# Minibinder design against an Fe-containing alcohol dehydrogenase-like protein

The target is an Fe-containing alcohol dehydrogenase-like C-terminal domain-containing protein from Thermodesulfobacteriota.

Target sequence: MIEHSLSALYDIAHGAGLSIVIPGWMAYKAEQQPAKFAQFAERVFGCNEGDEQERAQAGIAALKGWFAKIDSPVTLEAGGIPAGDIPAIAENATMLAQKWGLTEYSNDVIASILKRCC

Starting binder sequence: AEILELLLDYFRVYREIKKKQEKLQRKAKRKRRKGKNEKRVKRIIRKALKIMAKAFPYFVANWENPDRKKIRKLIRKARRLLRKI

This is the structural model for those sequences.
Amino acid sequence: MIEHSLSALYDIAHGAGLSIVIPGWMAYKAEQQPAKFAQFAERVFGCNEGDEQERAQAGIAALKGWFAKIDSPVTLEAGGIPAGDIPAIAENATMLAQKWGLTEYSNDVIASILKRCC
Amino acid sequence: AEILELLLDYFRVYREIKKKQEKLQRKAKRKRRKGKNEKRVKRIIRKALKIMAKAFPYFVANWENPDRKKIRKLIRKARRLLRKI
């Protein structure tokens, strides 16, 4: 059930575009809850400098580099999606998320996640 | 810690699928015909990518307490497909 609402958003953004949206979502979530993402950054990429937030964001950047090394897109532009499309994508995704009761994912939140994918 | 291990496992599987997809595209650019095997590999890659796209919402929807069994099942399904190529 939940899979259909958010999967439709990511399918619309191109199926091969998960390397675009995953880091953007992680950046958004790490802003709220950096500890787990800092631990991920330390363990996987050796990002040991700075505070928890700085380490979390460094690990997400390293993850993007990890995908970029194999030519997987890590930005909306690289995936052929202009930033000007963000409002329309966010509006459609918000309707689906709210239909399935995902109240955290308001229009502003989804637009913020997509902006972090730039 | 368990959610981090699932997330890392997810990224490893997804990255391997993408590596094989890029390898397949490079072969096609060289205009070498692999025929039946190339079509089979492309189909398996598409299926694996679809499964990974299905799994990601389970991380997003309830990050504090995700359906770990569902995520693990989907990752395993994608990994089984990946082993065929």
């Amino acid at each position: 059930m939940i899979e259909h609402s958010l999967s439709a958003l990511y399918d619309i953004a191109h199926g091969a575009g998960l390397s675009i949206v995953i880091p953007g979502w992680m950046a958004y979530k790490a802003e709220q809850q950096p500890a787990k993402f800092a631990q991920f950054a330390e363990r996987v990429f050796g990002c040991n400098e700075g505070d928890e937030q700085e380490r979390a964001q460094a690990g997400i950047a390293a993850l993007k580099g990890w995908f970029a090394k194999i030519d997987s897109p890590v930005t909306l532009e690289a995936g052929g999606i202009p930033a000007g499309d963000i409002p329309a994508i966010a509006e459609n995704a918000t309707m689906l998320a709210q239909k399935w009761g995902l109240t955290e994912y308001s229009n502003d939140v989804i637009a913020s996640i997509l902006k972090r994918c730039c | 810690a368990e959610i981090l291990e699932l997330l890392l496992d997810y990224f490893r599987v997804y990255r391997e699928i993408k590596k094989k997809q890029e390898k397949l595209q490079r072969k096609a650019k060289r205009k070498r015909r692999k025929g039946k095997n190339e079509k089979r590999v492309k189909r398996i890659i598409r299926k694996a990518l679809k499964i990974m796209a299905k799994a990601f919402p389970y991380f997003v929807a309830n990050w504090e307490n995700p359906d770990r069994k569902k995520i693990r099942k989907l990752i395993r399904k994608a990994r089984r497909l990946l082993r065929k190529i």

Structures and binding outcomes alike are predictions from a modeled interface, not measurements.

## 1. Positions 10 and 19

Changing binder tyrosine 10 to phenylalanine and lysine 19 to leucine is predicted to improve binding, and this variant becomes the working design. In the first helix, Phe10 keeps tyrosine's contact with target Ile22 and adds target Leu18, while Leu19 meets target Ile70 as lysine does. Both substitutions remove polar groups near hydrophobic surface, which may explain their joint benefit.

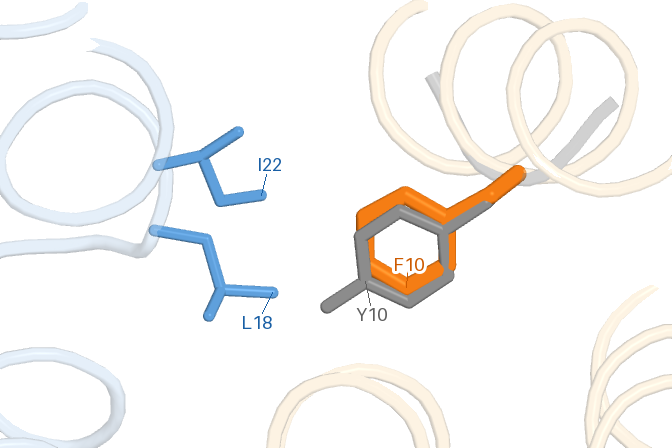
Tyrosine 10 to phenylalanine, with the old side chain gray, the new one orange, and target Leu18 and Ile22 blue. Here and below, any dashes link polar atoms that lie close in one sampled model; the text follows the consensus of the predictions, so the two can differ.

## 2. Positions 56 and 60

Together, phenylalanine 56 to valine and valine 60 to tyrosine are predicted to impair binding greatly. Phe56, in the second helix, covers target Leu18, Val21, Ile22 and Trp25, whereas the smaller valine reaches only Leu18 and Ile22. Tyr60 keeps the backbone hydrogen bond to target Tyr105 but loses target Leu6. Either loss of hydrophobic contact could be responsible.

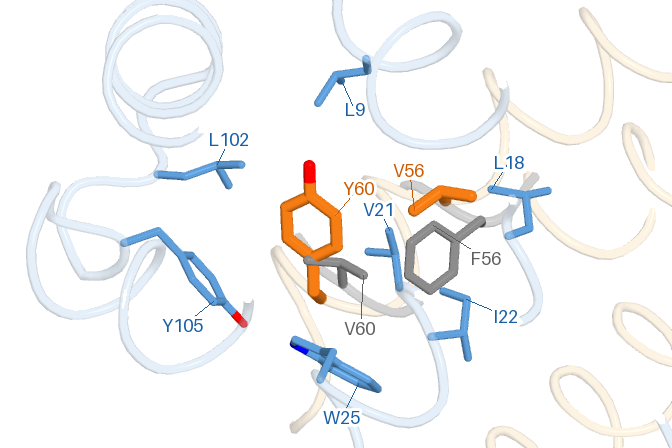
Phenylalanine 56 to valine and valine 60 to tyrosine, with target Leu18, Val21, Ile22, Trp25 and Tyr105.

## 3. Positions 4 and 10

A variant with leucine 4 to arginine and phenylalanine 10 to valine is predicted to impair binding severely. Leu4, in the first helix, rests against target Lys36, Gln39 and Phe40; Arg4 instead hydrogen-bonds to the backbone of target Val44. Val10 loses hold of target Leu18 and Ile22. The binder shifts, and its Phe11 trades target Ile22 for Ile70, suggesting that one or both replaced residues help seat the helix.

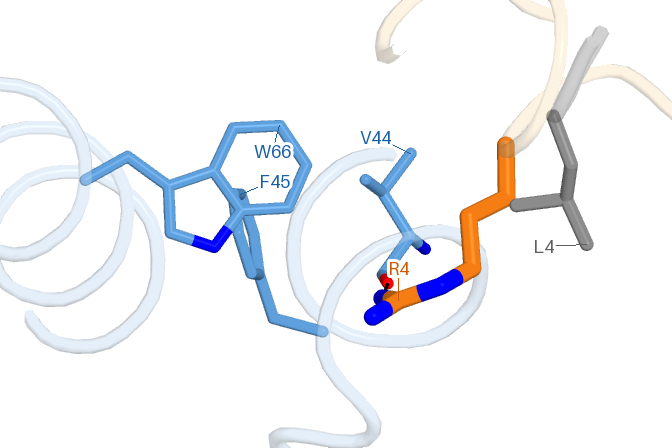
Leucine 4 to arginine, with the old binder laid onto the new pose beside target Val44, Phe45 and Trp66.

## 4. Position 4

Changing leucine 4 to isoleucine is predicted to leave binding about the same, so the working design keeps leucine. Isoleucine retains target Lys36 and Phe40 but gives up Gln39. A hydrophobic side chain of equal size appears sufficient here, even with different branching.

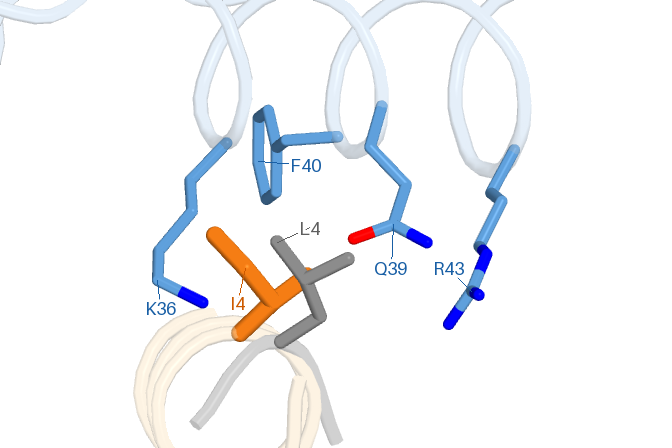
Leucine 4 to isoleucine, with target Lys36, Gln39, Phe40 and Arg43.

## 5. Positions 3 and 14

Pairing isoleucine 3 to aspartate with tyrosine 14 to tryptophan is predicted to impair binding greatly. Both sit in the first helix. Asp3 only grazes target Lys36, which isoleucine lies against. Trp14 still meets target Leu18 and Phe67 but lacks tyrosine's hydrogen bond to that leucine's backbone. Contacts with target Ile70 and Gln33 also disappear elsewhere, so the pair may disturb the wider fit.

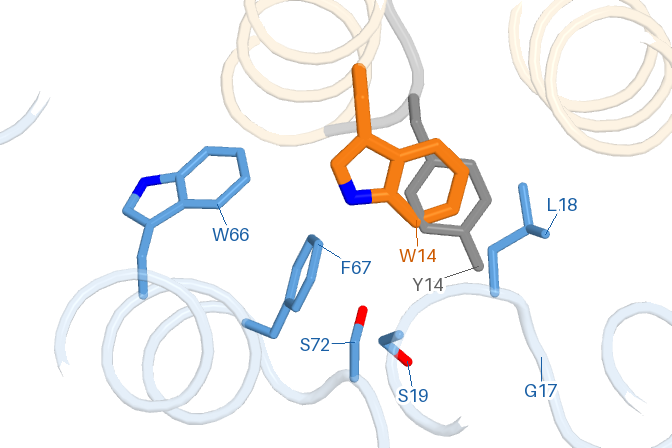
Tyrosine 14 to tryptophan, with target Leu18, Ser19, Trp66 and Phe67.

## 6. Positions 56 and 64

The substitutions phenylalanine 56 to valine and glutamate 64 to phenylalanine are predicted to impair binding severely. The variant cannot be placed reliably on the target, so its contacts are unknown. Phenylalanine's side chain cannot reproduce the hydrogen bond from the binder's loop residue Glu64 to target Gln33. Val56 also appears in variant 2, which casts suspicion on losing that ring without isolating it.

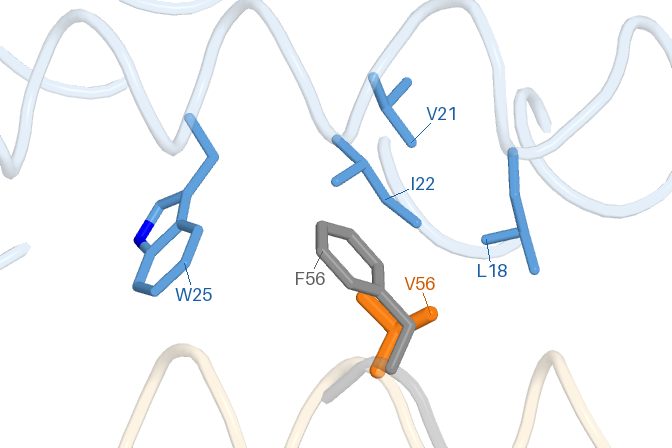
Phenylalanine 56 to valine, with the variant laid onto the earlier pose beside target Leu18, Val21, Ile22 and Trp25.

## 7. Position 15

Changing arginine 15 to lysine is predicted to have little effect on binding and is not adopted. This first-helix position stays positive and keeps target Trp66, but loses target Ile70. Elsewhere, binder Glu5 gains a salt bridge with target Arg43, and binder Tyr14 a hydrogen bond to the backbone of target Ser19, without net benefit.

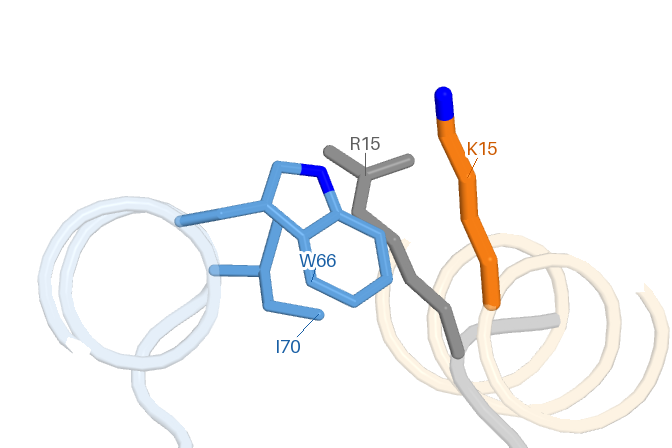
Arginine 15 to lysine, with target Trp66 and Ile70.

## 8. Position 15

Changing arginine 15 to methionine is predicted to improve binding greatly, and Met15 enters the working design. Like lysine, it keeps target Trp66 and loses Ile70, and the same bonds to target Arg43 and Ser19 appear, while binder Tyr14 releases the backbone of target Leu18. Since the contacts resemble those of variant 7, the likelier advantage is an uncharged, hydrophobic side chain beside the tryptophan.

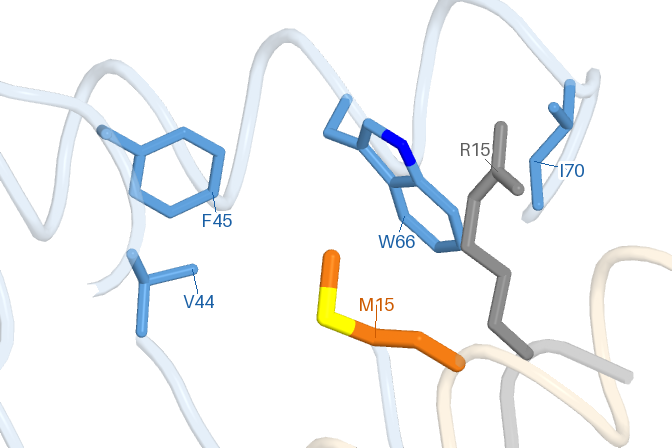
Arginine 15 to methionine, with target Val44, Phe45, Trp66 and Ile70.

## 9. Position 57

The substitution proline 57 to tyrosine is predicted to impair binding. Proline, in the second helix, only skims target Ile2, Leu6 and Tyr10. Tyrosine lies against target Leu6 and hydrogen-bonds to its backbone, but binder Ala61 loses target Ile2. The bulky ring may displace its neighbors, though the contacts alone do not explain the result.

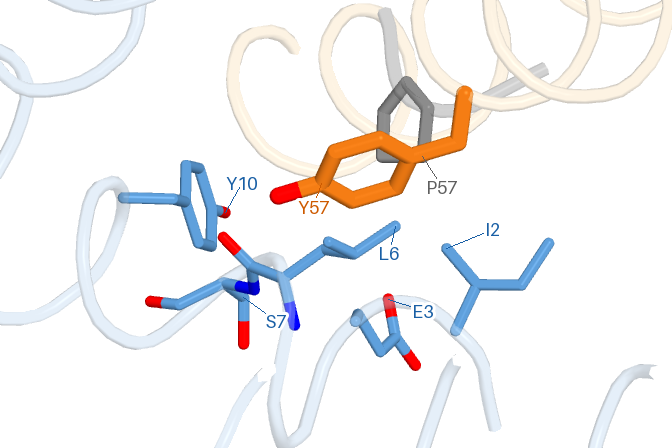
Proline 57 to tyrosine, with target Ile2, Glu3, Leu6 and Tyr10.

## 10. Positions 11 and 54

Combining phenylalanine 11 to tyrosine with lysine 54 to glutamate is predicted to impair binding greatly. Phe11, in the first helix, nestles among target Ile22, Met26, Phe40 and Leu63; tyrosine keeps only Phe40. Its hydroxyl probably suits this hydrophobic pocket poorly. The charge reversal in the second helix also removes a faint contact with target Glu3 and may contribute.

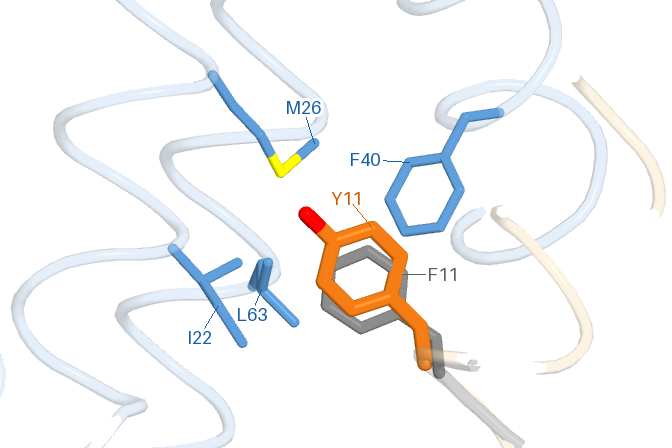
Phenylalanine 11 to tyrosine, with target Ile22, Met26, Phe40 and Leu63.

## 11. Positions 11 and 60

Together, phenylalanine 11 to glutamine and valine 60 to leucine are predicted to impair binding severely. Gln11 retains only target Leu63 from the pocket. Leu60 preserves valine's contacts with target Leu6, Trp25 and Tyr105, including the backbone hydrogen bond. The polar glutamine is therefore the likelier cause, although neither substitution is tested alone.

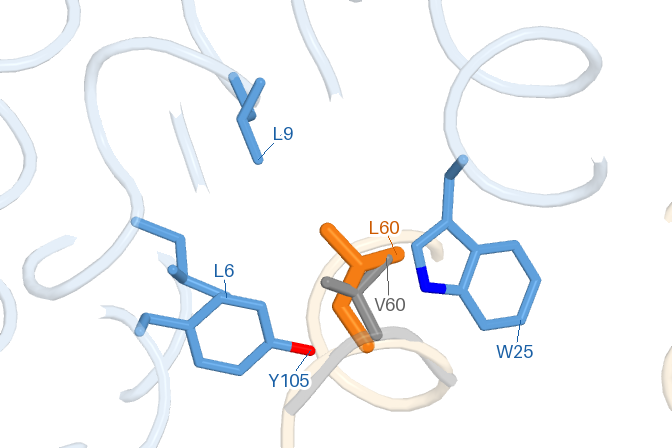
Valine 60 to leucine, with target Leu6, Leu9, Trp25 and Tyr105.

## 12. Positions 18 and 22

A variant with lysine 18 to leucine and glutamate 22 to tyrosine is predicted to improve binding and becomes the working design. In the first helix, binder Leu18 keeps target Trp66 and Ile70, exchanging a hydrogen bond to target Ser72 for contact with target Phe67. Tyr22 keeps target Ile70 and adds Asp71. Fuller hydrophobic coverage may help, as may removing a negative charge near that aspartate.

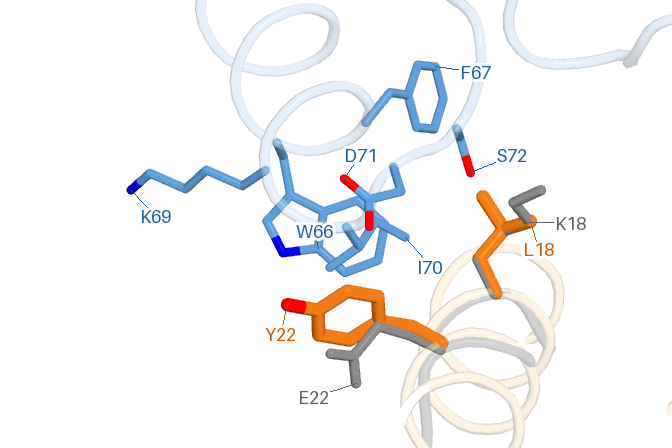
Lysine 18 to leucine and glutamate 22 to tyrosine, with target Trp66, Phe67, Ile70, Asp71 and Ser72.

## 13. Positions 7 and 64

Changing leucine 7 to phenylalanine and glutamate 64 to asparagine is predicted to leave binding much as it is, and neither is kept. Leu7, in the first helix, brushes target Phe37 and Phe40; phenylalanine engages both, plus target Trp25 and Met26. However, binder positions 63 and 64 lose their hydrogen bonds to target Gln33, so gains and losses may cancel.

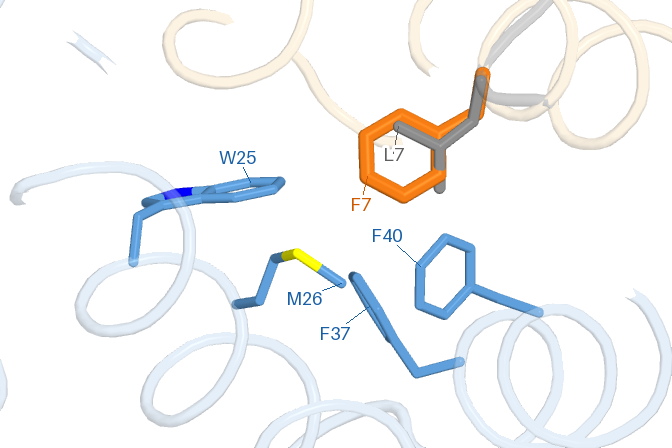
Leucine 7 to phenylalanine, with target Trp25, Met26, Phe37 and Phe40.

## 14. Position 57

The substitution proline 57 to valine is predicted to make little difference to binding, so proline stays. In the working design, proline contacts target Glu3; valine also reaches target Ile2, Leu6 and Tyr10. Alongside variant 9, this suggests that the site tolerates compact side chains but offers little reward for extra contact.

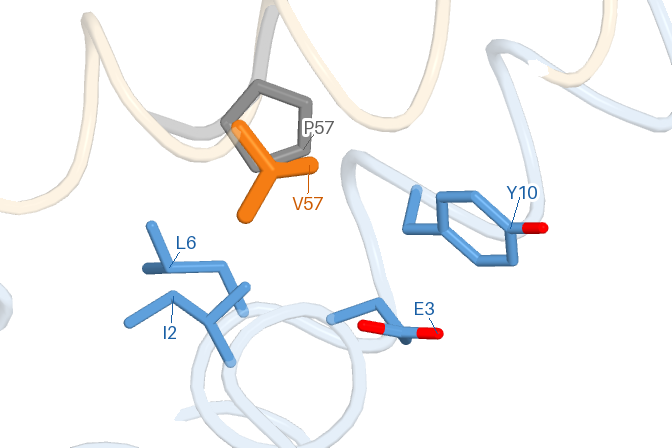
Proline 57 to valine, with target Ile2, Glu3, Leu6 and Tyr10.

## 15. Positions 4 and 64

Pairing leucine 4 to isoleucine with glutamate 64 to asparagine is predicted to leave binding essentially unchanged, and the working design stands. Ile4 holds target Lys36, Gln39 and Phe40, and Asn64 preserves the hydrogen bond to target Gln33, although binder Trp63 loses its own. Both replacements seem to do their predecessors' jobs.

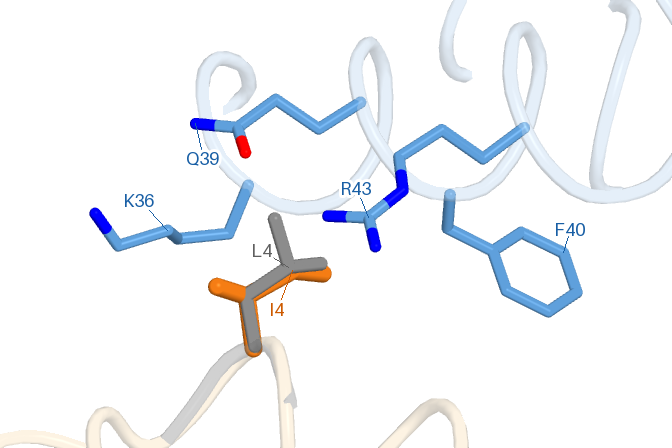
Leucine 4 to isoleucine, with target Lys36, Gln39, Phe40 and Arg43.

## 16. Positions 18 and 58

Changing binder leucine 18 to phenylalanine and tyrosine 58 to proline is predicted to impair binding greatly. Phe18 adds target Leu18 and Ser72 to leucine's contacts, while Pro58 nearly loses tyrosine's contact with target Ile2. Binder Tyr22 and Phe56 separate from target Asp71 and Leu18, respectively. Proline, lacking a backbone hydrogen-bond donor, may distort the second helix, or the new phenyl ring may crowd the interface.

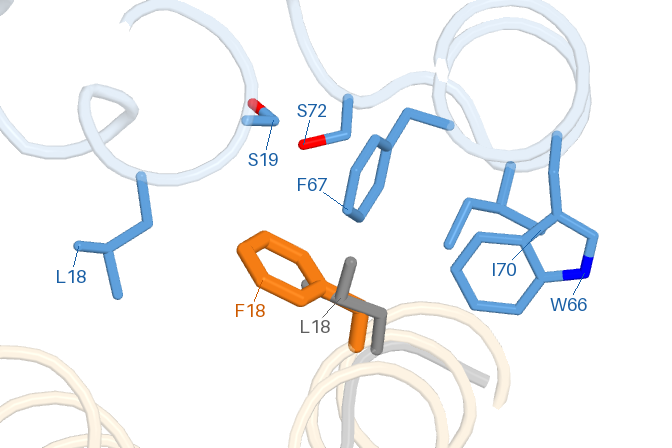
Binder leucine 18 to phenylalanine, with target Leu18, Trp66, Phe67, Ile70 and Ser72.

## 17. Position 14

On its own, tyrosine 14 to phenylalanine is predicted to impair binding. The ring still lies against target Leu18, Ile22 and Phe67, but the hydrogen bond to the backbone of target Ser19 disappears. Because only the hydroxyl is removed, that bond probably matters.

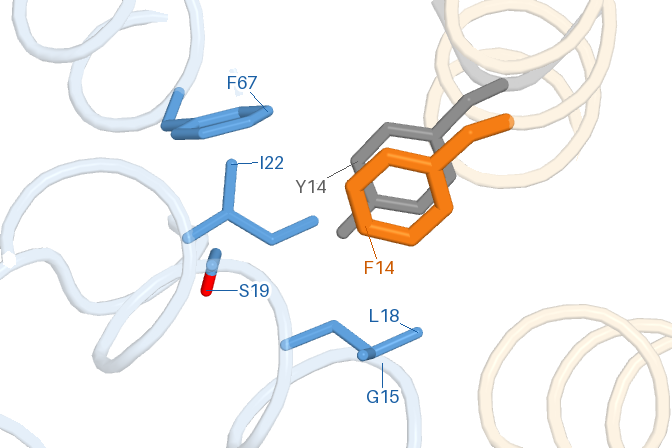
Tyrosine 14 to phenylalanine, with target Leu18, Ser19, Ile22 and Phe67.

## 18. Position 11

Changing phenylalanine 11 to isoleucine is predicted to leave binding about the same, and phenylalanine stays. Isoleucine keeps target Ile22, Phe40 and Leu63, losing only Met26. Set against the tyrosine and glutamine variants, this suggests that the pocket needs hydrophobic character more than an aromatic ring.

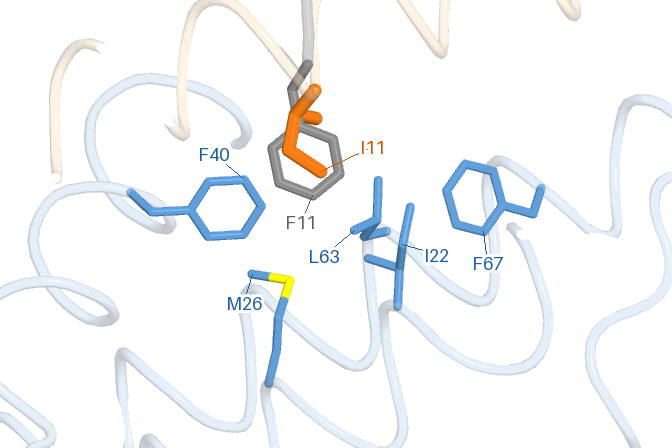
Phenylalanine 11 to isoleucine, with target Ile22, Met26, Phe40 and Leu63.

## The final design and what the target wants

The best design is variant 12, which carries Phe10, Met15, Leu18, Leu19 and Tyr22 and is predicted to bind far better than the starting binder.

Final binder sequence: AEILELLLDFFRVYMEILLKQYKLQRKAKRKRRKGKNEKRVKRIIRKALKIMAKAFPYFVANWENPDRKKIRKLIRKARRLLRKI

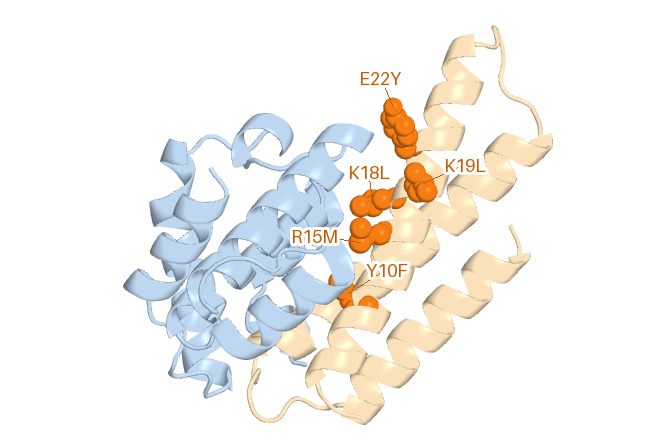
The final complex, with the target pale blue, the binder pale orange, and side chains that differ from the start as orange spheres.

The predictions favor a largely hydrophobic face on the binder's first helix. Near target Trp66, Phe67 and Ile70, they prefer uncharged residues: most clearly Met15, with Leu18 and Tyr22 supported as a pair. Phe10, beside target Ile22, is likewise supported only together with Leu19. Position 4 accepts leucine or isoleucine, and position 11 phenylalanine or isoleucine. Position 14 favors tyrosine, whose hydroxyl reaches the target backbone.

In the second helix and adjoining loop, the favored designs keep aromatic Phe56 and Trp63 and compact Val60 around target Trp25, with a small residue at 57 and a polar one at 64 facing target Gln33.

The predictions disfavor positive charge at binder position 15, tyrosine at 57 and loss of the hydroxyl at 14. Less certainly, because the evidence comes from paired substitutions, they also argue against polar groups at 11, charges at 3 or 4, valine at 10 or 56, and proline at 58.